User: The target is an endonuclease from Bacteroidota, and the binder is a nanobody, each numbered sequentially along its chain.
Target sequence: MDIFVYILFSIKDDDRFEFGFASDLETRIKAHNQGLSPLTKNFRPWKLFATKKVETRSQAAIMVKDLRRMKSKDGMVIYMLQNDFVVSKE
Starting binder sequence: EVQLQESGGGLVQAGGSLRLSCAASGSTSNINVMGWYRQAPGKQREVVAVIINGDQIYYVDSVKGRFTISRDNAKNTVYLQMNSLKPEDTAVYYCNVRSVGGIYTDEWGKGTLVTVSS

Backbone model:
């Protein structure tokens, strides 16, 4: 089973990011954009910024915690590149 | 396949400047990340500066205000202007490009040594 750590950005406010993990990335992004999460519904629509395939949920949870602790957008981007995330084309 | 050619490294006194260049050739149409990494002796390779999707620029905190990354889109060339160099900037600097599309690419240059003397 593939597990994907994801970074989404808000089209409404492109300095807003959402972090999580899922086995089905497309379905998870659709759920955020359908307003199914109170934390993300007010900044819809969301797009994929970057993703990383990992082997375990424990790895995914650690990466999400690390991303949430970043103090700046630069820190987040540096972390994801250091950890070989695949950056979405747009 | 993408080929990278780096240039511009060398020995410089602290406070000095260098400009690194990295030309990308080959199958470059899907490159969406271009940037510079560095590796000091005994340390892990770290991100220095990156351009994402042609216009989103990010720097590691230790080089902000001193280094400037830029790109010549027509030449698929990325530059790193390094000003106010410090001995702590001494490292092998690597160009990296990444692409997304049909085939994911993560290509590295051979590296260029930058030595900053006090």
């Amino acid at each position: 089973m593939d597990i994907f750590v994801y970074i989404l950005f808000s089209i409404k406010d492109d300095d807003r990011f959402e972090f999580g993990f899922a086995s089905d990335l497309e379905t998870r992004i659709k759920a955020h954009n359908q307003g199914l999460s109170p934390l993300t519904k007010n900044f819809r629509p969301w797009k994929l910024f970057a993703t990383k395939k990992v082997e375990t949920r424990s790895q995914a949870a650690i990466m999400v915690k690390d991303l949430r602790r970043m103090k700046s957008k630069d820190g987040m981007v540096i972390y994801m590149l250091q950890n070989d995330f695949v950056v979405s084309k747009e | 396949e993408v080929q990278l050619q780096e240039s511009g490294g060398g020995l410089v006194q602290a406070g000095g400047s260098l400009r690194l260049s990295c030309a990308a050739s080959g199958s470059t149409s899907n490159i969406n990340v271009m940037g510079w990494y560095r590796q000091a002796p005994g340390k892990q390779r770290e991100v220095v500066a990156v351009i994402i999707n042609g216009d989103q620029i990010y720097y590691v905190d230790s080089v902000k205000g001193r280094f400037t990354i830029s790109r010549d889109n027509a030449k698929n060339t990325v530059y790193l202007q390094m000003n106010s160099l410090k001995p702590e900037d001494t490292a092998v600097y690597y160009c990296n490009v990444r692409s997304v599309g049909g085939i994911y690419t993560d290509e590295w240059g051979k590296g260029t040594l930058v030595t900053v003397s006090s």
Both the structures and the effects on binding come from a structure prediction model's view of the interface; none of it is measured. The best design so far serves as the parent each time, beginning with the starting binder. Assess whether the I52W, N53K variant is likely to gain or lose affinity for the target.

Expert: Likely to lose affinity, and by a large margin in the predictions. Both positions are in CDR2. In the parent, I52 sits against the target's V87, while the N53 side chain hydrogen-bonds to the backbone of S88 and rests on K89. With W52 and K53 the model finds no placement it trusts, so there are no new contacts to read. Tryptophan may simply be too bulky for the space isoleucine fills, though the two mutations can't be separated.

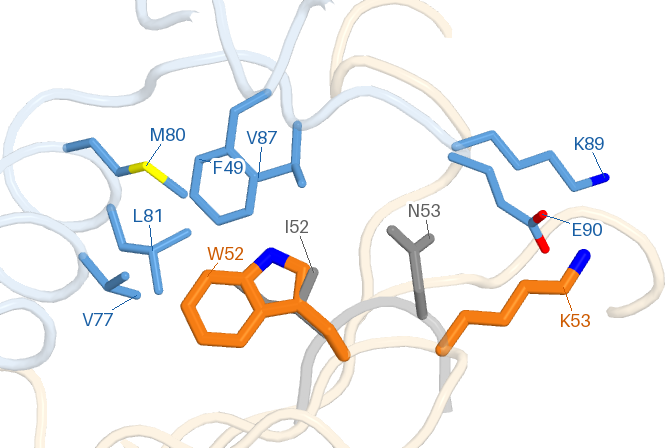
I52W and N53K laid onto the parent's pose, with old side chains in gray, new ones in orange and target residues, including F49, V87, K89 and E90, in blue. In every panel, a dashed line is a polar contact in that particular model; the text follows the consensus of the predictions, so the two can differ.

User: Suppose N32F, V50W, R98I and V100E were present. Would this binder become a poorer binder of the target?

Expert: Yes, a much poorer one, as predicted. In the parent, N32 (CDR1) hydrogen-bonds through its side chain to the backbone of V87 and S88, and V50 (CDR2) packs against L81. In CDR3, R98 bonds to the backbone of L81 and forms a salt bridge with D84, while V100 lies on K89. The variant has no reliable pose. Phenylalanine and isoleucine can't replace the polar bonds of N32 and R98, which is a plausible reason, but four changes at once leave the blame shared.

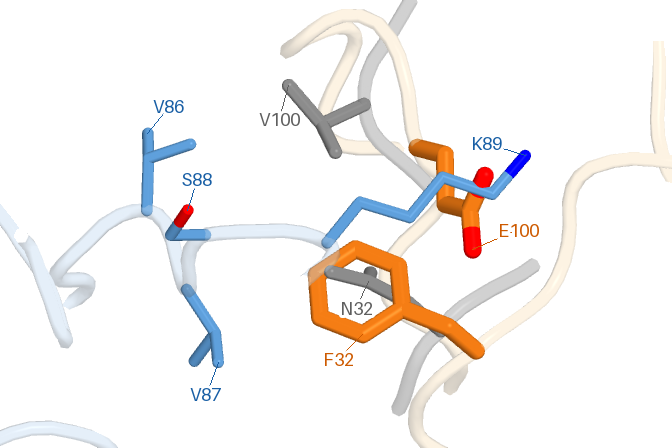
N32F and V100E laid onto the parent's pose, beside target residues V86, V87, S88 and K89.

User: Is this binder improved by N30E, N32G, Y58E and V100I?

Expert: It appears not; predicted binding worsens greatly. N30 in CDR1 hydrogen-bonds to K89 in the parent, and N32 holds the backbone of V87 and S88. Y58 in CDR2 packs over K73, D74 and V77, and V100 touches K89. None of these contacts can be traced in the variant, whose pose is unreliable. Glycine has no side chain to bond with, and E58 would bring negative charge towards the target's D74. Either could contribute; neither is isolated.

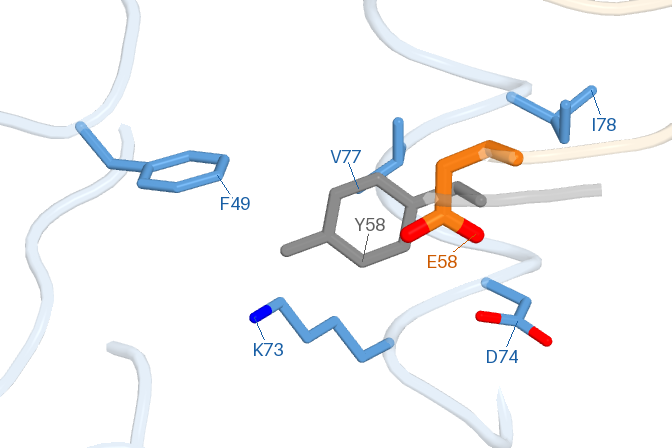
Y58E, shown with target residues F49, K73, D74, V77 and I78.

User: Before I put Y58H, I103G on the order sheet, tell me: does it hurt binding to the target?

Expert: No, it is predicted to help, so both mutations are carried forward. H58 still packs on K73 and V77, and it now hydrogen-bonds to D74, where the tyrosine only packed. Position 103, in CDR3, has no steady contact with the target before or after. Elsewhere R98 gains packing on L81, while I52 loses its packing on V87 and Y59 loses a backbone hydrogen bond to D74. The new polar contact at D74 may outweigh those losses, but the share owed to I103G is unknown.

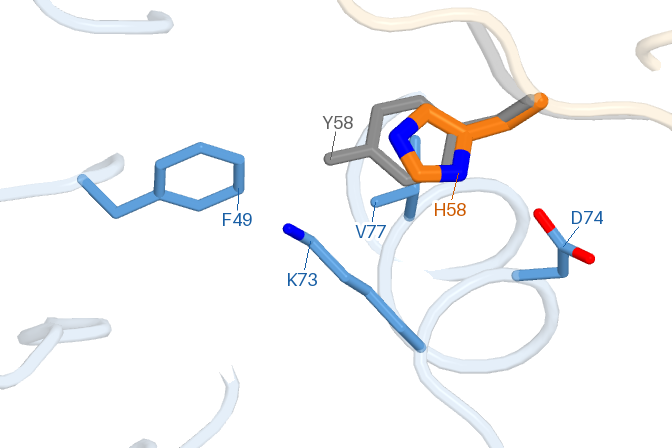
Y58H, shown with target residues F49, K73, D74 and V77.

User: When you have a moment, I would like to know how the D55R, V100I variant compares with the parent in its affinity for the target.

Expert: It falls far short of the parent in the predictions. D55, in CDR2, has no steady contact with the target, and neither does R55. In CDR3, V100 only grazes V86, V87 and K89, whereas I100 packs properly on V86 and V87. Against that, R98 loses its packing on L81. These contacts don't account for so large a drop, and the pair doesn't show which mutation is responsible.

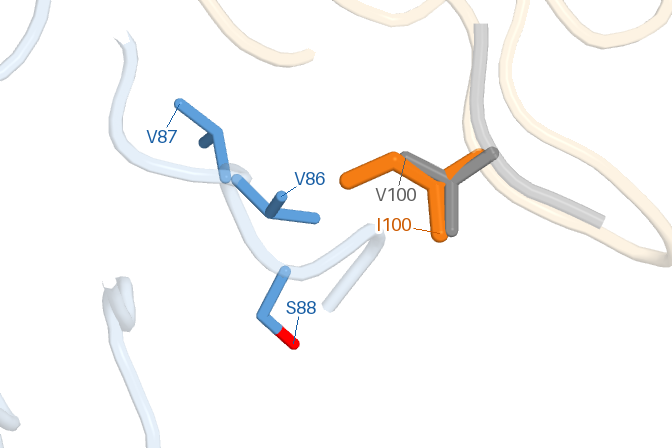
V100I, shown with target residues V86, V87 and S88.

User: Assess whether the S29G, Y104L variant is likely to gain or lose affinity for the target.

Expert: Likely to lose affinity, by a plain but not drastic margin. In CDR1, the backbone of S29 hydrogen-bonds to K89 in the parent; G29 makes no steady contact. In CDR3, L104 still packs on V86 as Y104 did, but without an aromatic ring. Glycine's extra flexibility may loosen the loop and cost the bond to K89, though the leucine could also be at fault.

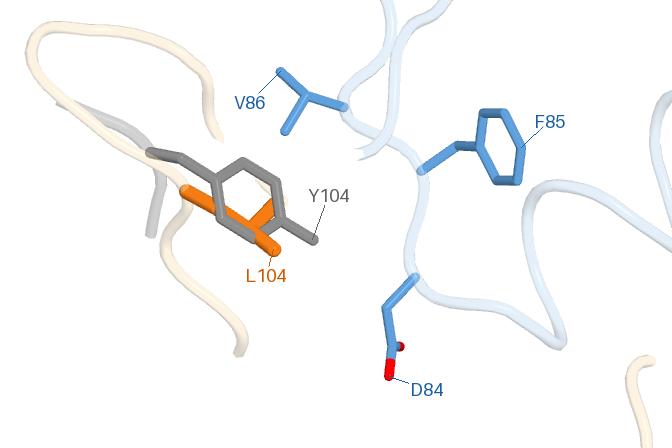
Y104L, shown with target residues D84, F85 and V86.

User: Suppose S29Q, Q56F, H58I and R98Y were present. Would this binder become a poorer binder of the target?

Expert: Yes, a far poorer one by prediction. The parent relies on H58 for its hydrogen bond to D74 and its packing on K73 and V77, and on R98 for its bond to the backbone of L81 and its packing there. S29 adds a backbone bond to K89, and Q56 (CDR2) lightly touches F49 and K73. The model can't place the variant with confidence. Isoleucine cannot hydrogen-bond to D74 through its side chain, which may be part of the problem, but four mutations share the loss.

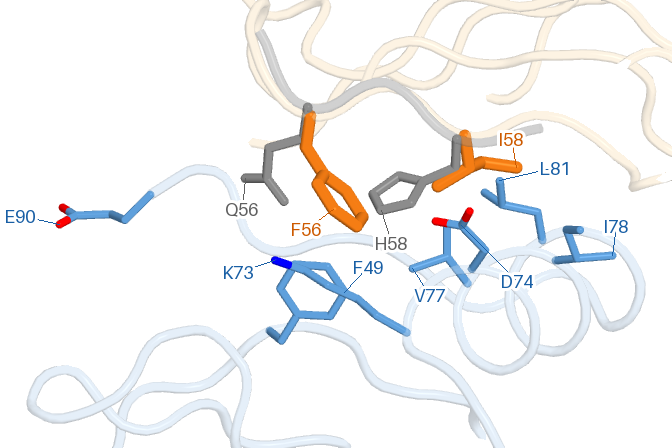
H58I and Q56F, shown with target residues including F49, K73, D74, V77 and E90.

User: Is this binder improved by N53Y and D55R?

Expert: It appears so: predicted binding is better, and both mutations join the parent. N53 bonds to the backbone of S88 and packs on E90. Y53 keeps that bond and spreads over F49, V87, K89 and E90. R55 forms a salt bridge with E90, where D55 made no steady contact. N32 also gains a hydrogen bond to the backbone of S88, and I52 gains packing on F49, though R98 loses its packing on L81. A broad aromatic ring and a charge opposite to E90's both suit this patch; the pair doesn't show which matters more.

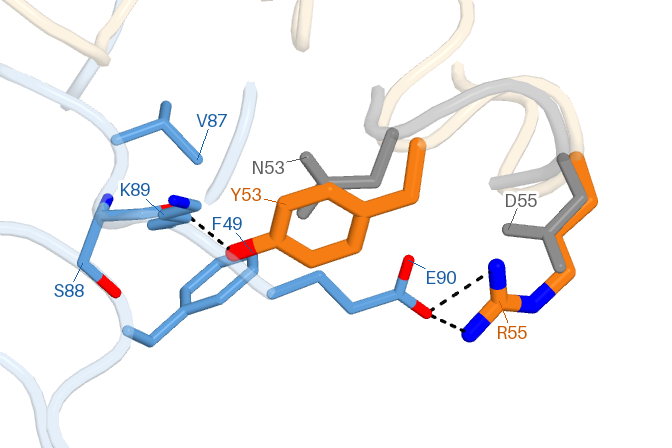
N53Y and D55R, shown with target residues F49, V87, S88, K89 and E90.

User: Before I put N30D, I57R, V100I, D106E on the order sheet, tell me: does it hurt binding to the target?

Expert: No, it is expected to help, and all four are carried forward. The clearest change is in CDR3, where V100 only brushed V86, V87 and K89, while I100 packs firmly on K89. The slightly larger side chain may fill that contact better. R57, in CDR2, touches D74 as lightly as I57 did, and positions 30 and 106 make no steady contact before or after. The gain therefore can't be assigned to I100 alone, especially as V100I was also part of the losing pair with D55R.

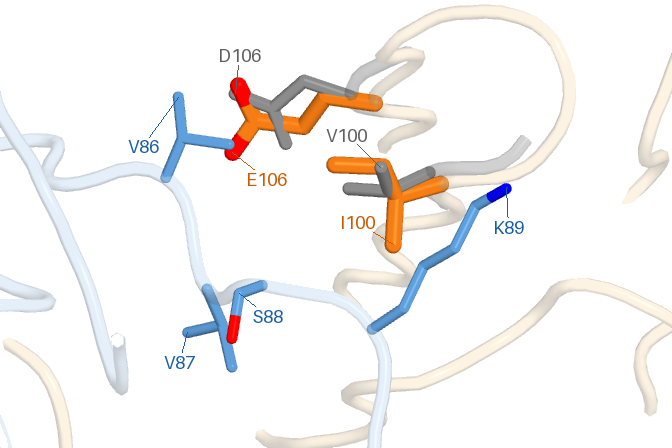
V100I and D106E, shown with target residues V86, V87, S88 and K89.

User: When you have a moment, I would like to know how the N32F, Y104W variant compares with the parent in its affinity for the target.

Expert: It falls far short of the parent, according to the predictions. N32 bonds to the backbone of V87 and S88, and Y104 packs on V86; the variant's pose is too uncertain to show what replaces either contact. Phenylalanine's side chain can't form hydrogen bonds like asparagine's, a likely cost, while tryptophan brings extra bulk against V86. The two effects aren't separated.

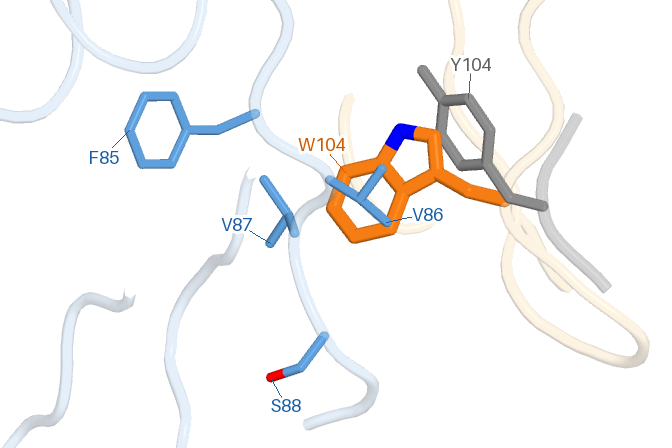
Y104W laid onto the parent's pose, beside target residues F85, V86, V87 and S88.

User: Assess whether the Y59W, G101T variant is likely to gain or lose affinity for the target.

Expert: Likely to lose affinity, heavily. Y59, in CDR2, only skims D74 and I78. G101, in CDR3, makes a hydrogen bond to K89 through its backbone. No dependable pose emerges for the variant. Threonine is bulkier and less flexible than glycine, so it may disturb the loop that offers this bond, but W59 could be just as harmful.

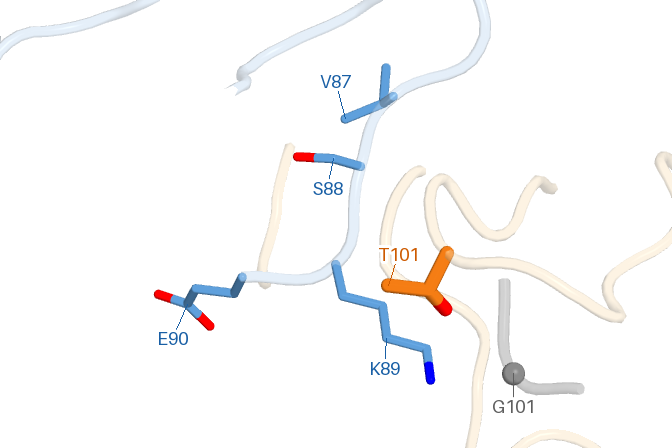
G101T laid onto the parent's pose, beside target residues V87, S88, K89 and E90.

User: Suppose Y53N and I100A were present. Would this binder become a poorer binder of the target?

Expert: Yes, a much poorer one in the model's view. N53 keeps only the packing on E90, losing F49, V87, K89 and the bond to the backbone of S88. A100 merely grazes V87 and K89. The framework residues R45 and V47 lose their backbone bonds to Q82, and I52 leaves F49. D30 does gain a salt bridge with K89, which evidently doesn't compensate. Both new side chains are smaller, which fits the thinner interface.

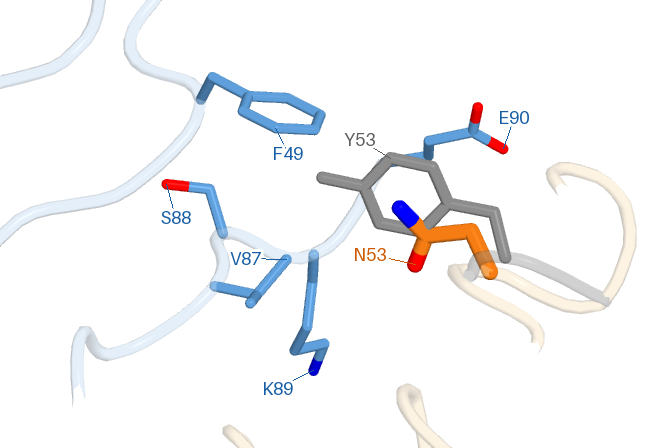
Y53N, shown with target residues F49, V87, S88, K89 and E90.

User: Is this binder improved by N32T and Y59E?

Expert: It appears not; predicted binding worsens sharply. N32's bonds to the backbone of V87 and S88 are at stake again, as is Y59's light touch on D74 and I78. The model offers no pose worth reading. Threonine is polar but shorter than asparagine, so it may not reach as well, while E59 would put negative charge near D74. Either could be to blame.

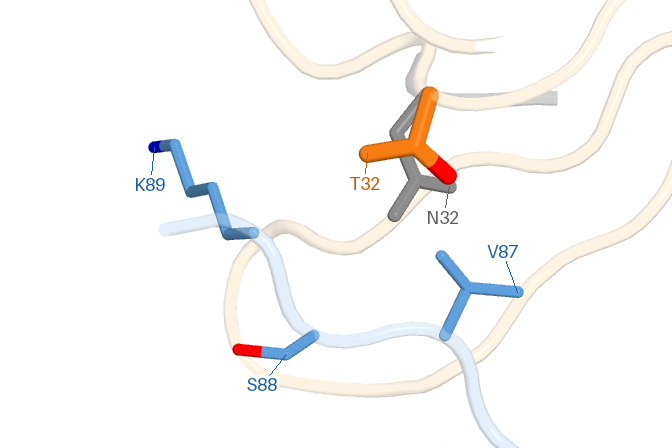
N32T, shown with target residues V87, S88 and K89.

User: Before I put N32F, R57I, R98Q, I100T on the order sheet, tell me: does it hurt binding to the target?

Expert: Yes, predicted binding suffers badly. R98 now bonds to the backbone of both L81 and F85 and packs on L81; N32 holds V87 and S88, I100 packs on K89, and R57 barely meets D74. The variant's placement is unreliable. Glutamine is polar but shorter than arginine and uncharged, so it may be a weak stand-in at 98, though any of the four could be contributing.

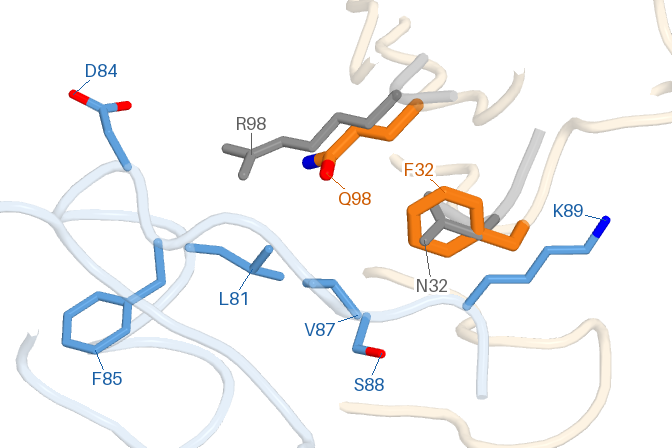
N32F and R98Q, shown with target residues L81, D84, F85, V87, S88 and K89.

User: When you have a moment, I would like to know how the Y53K, Y59K variant compares with the parent in its affinity for the target.

Expert: It falls well short of the parent by prediction. Y53 covers F49, V87, K89 and E90 and bonds to the backbone of S88, whereas Y59 makes only slight contact with D74 and I78. The variant can't be placed confidently. Lysine has no aromatic ring to cover that patch, a probable cost at 53. At 59, a positive charge near D74 might look attractive, yet it doesn't rescue the pair.

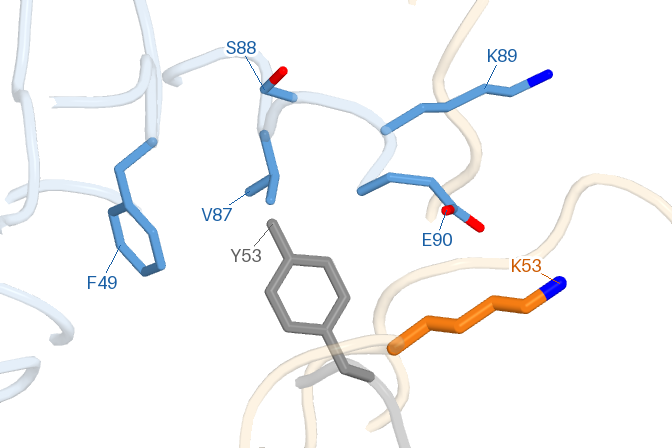
Y53K, shown with target residues F49, V87, S88, K89 and E90.

User: Assess whether the V50L, Y53E variant is likely to gain or lose affinity for the target.

Expert: Likely to lose affinity, again by a wide margin. V50 packs on L81, and Y53 is the broad contact over F49, V87, K89 and E90. Neither replacement has a trustworthy pose. Glutamate gives up the ring and brings a negative charge close to E90, which probably hurts. Leucine is only modestly larger than valine, and its own effect is unknown.

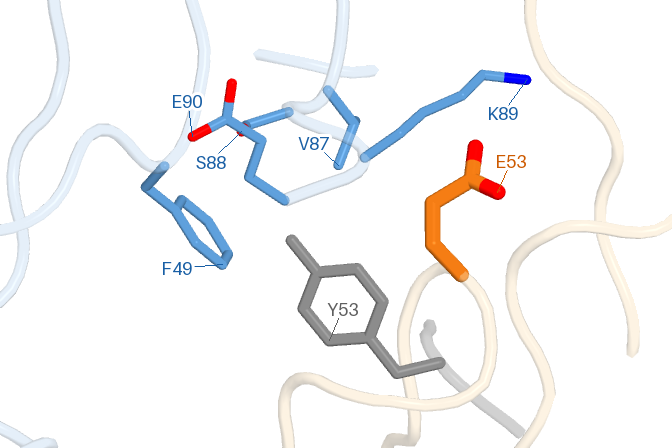
Y53E, shown with target residues F49, V87, S88, K89 and E90.

User: Suppose N32D, V33Q, Y53F and Q56Y were present. Would this binder become a poorer binder of the target?

Expert: Yes, a far poorer one, as modelled. Here F53 keeps the ring but lacks the hydroxyl that lets tyrosine bond to the backbone of S88. V33, in CDR1, packs on V87, N32 bonds to the backbone of V87 and S88, and Q56 lightly touches F49 and K73. No firm pose is found. Polar glutamine is a poor match for greasy V87, which may add to the loss, but the mutations can't be ranked.

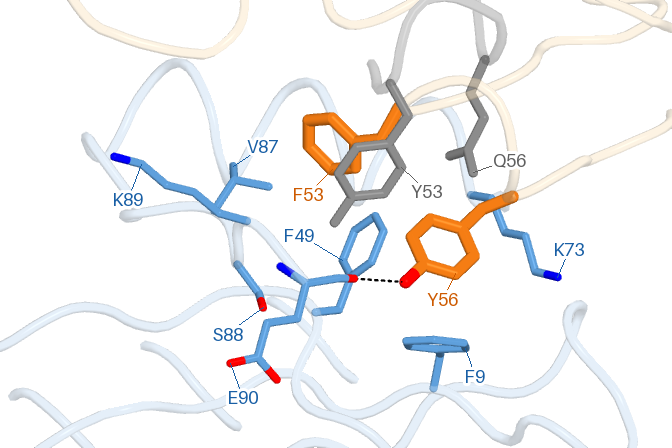
Y53F and Q56Y, shown with target residues including F49, K73, V87, S88, K89 and E90.

User: Is this binder improved by N32Q, Y53I, Y59E and I100L?

Expert: It appears not; predicted binding is far worse. Q32 keeps asparagine's amide group on a longer side chain, and L100 has the same size as isoleucine but a different shape. I53 loses both the ring and the hydroxyl over the F49 to E90 patch, and E59 again brings negative charge near D74. The pose is not dependable. The loss of tyrosine at 53 is a reasonable suspect, not a proven one.

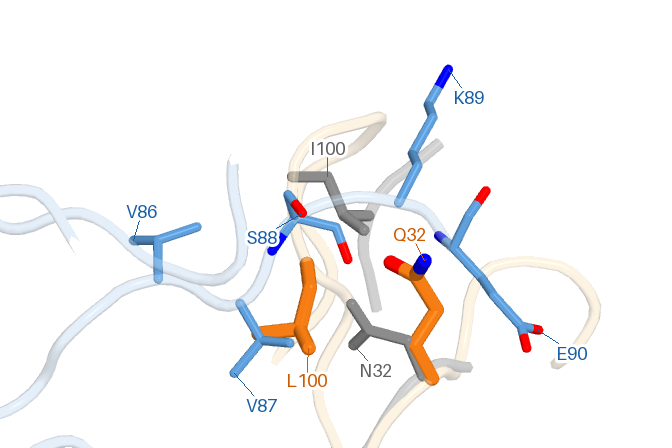
I100L and N32Q laid onto the parent's pose, beside target residues V86, V87, S88, K89 and E90.

User: Before I put N32H, R98A on the order sheet, tell me: does it hurt binding to the target?

Expert: Yes, predicted binding suffers severely. R98 bonds to the backbone of L81 and F85 and packs on L81, while N32 bonds to the backbone of V87 and S88. The model has no confidence in where the variant sits. Alanine is too small and nonpolar to replace arginine's contacts, which likely matters. Histidine is polar but bulkier than asparagine, and its share is unclear.

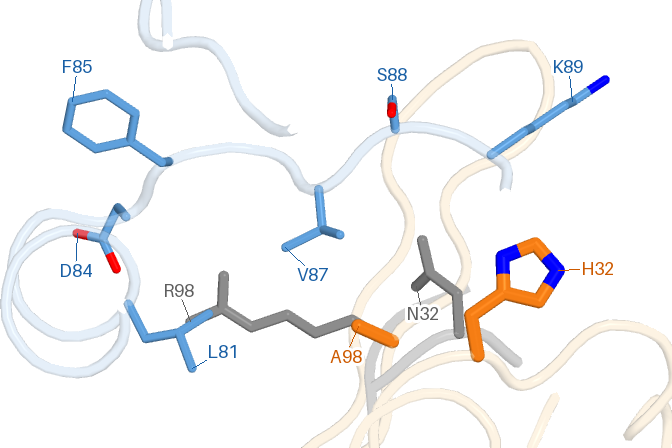
R98A and N32H laid onto the parent's pose, beside target residues L81, D84, F85, V87, S88 and K89.

User: Which design is best overall, and what does it carry?

Expert: The best is the parent as it now stands, with N30D, N53Y, D55R, I57R, Y58H, V100I, I103G and D106E. It is predicted to bind far better than the starting binder, with a confident interface.
Final binder sequence: EVQLQESGGGLVQAGGSLRLSCAASGSTSDINVMGWYRQAPGKQREVVAVIIYGRQRHYVDSVKGRFTISRDNAKNTVYLQMNSLKPEDTAVYYCNVRSIGGGYTEEWGKGTLVTVSS

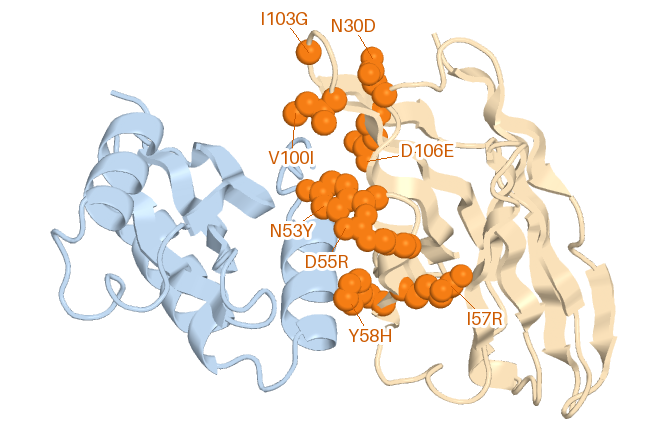
The whole final complex, with the target in pale blue, the binder in pale orange and the side chains that differ from the start as orange spheres.

User: So what does this target want from a binder?

Expert: The predictions favor a polar, well-sized side chain at 32, where asparagine bonds to the backbone of V87 and S88; every replacement tried there loses, though always alongside other mutations. They favor tyrosine at 53, whose ring covers F49, V87, K89 and E90 and whose hydroxyl reaches the backbone of S88. Beside it, arginine at 55 can pair with E90, but it helps only in the company of Y53; with V100I, before Y53 was present, it was part of a loss.

At 58, histidine suits K73, D74 and V77, while glutamate and isoleucine appear only in losing groups. At 98, keep arginine for the backbone of L81 and F85. At 100, isoleucine packs on K89 in the best design, but its record is mixed, so it depends on its surroundings. Small greasy residues suit V87 and L81 at 33 and 50, and Y104 covers V86. The framework helps too, with K64 pairing with D74 and R45 and V47 bonding to Q82 through their backbones.

What to avoid, as far as these grouped mutations can tell, is stripping the ring from 53, replacing N32 or R98, adding negative charge near D74, and forcing bulk into 50 or 52. Y59 touches the target only lightly, yet every variant that changes it loses, so it is safer left alone.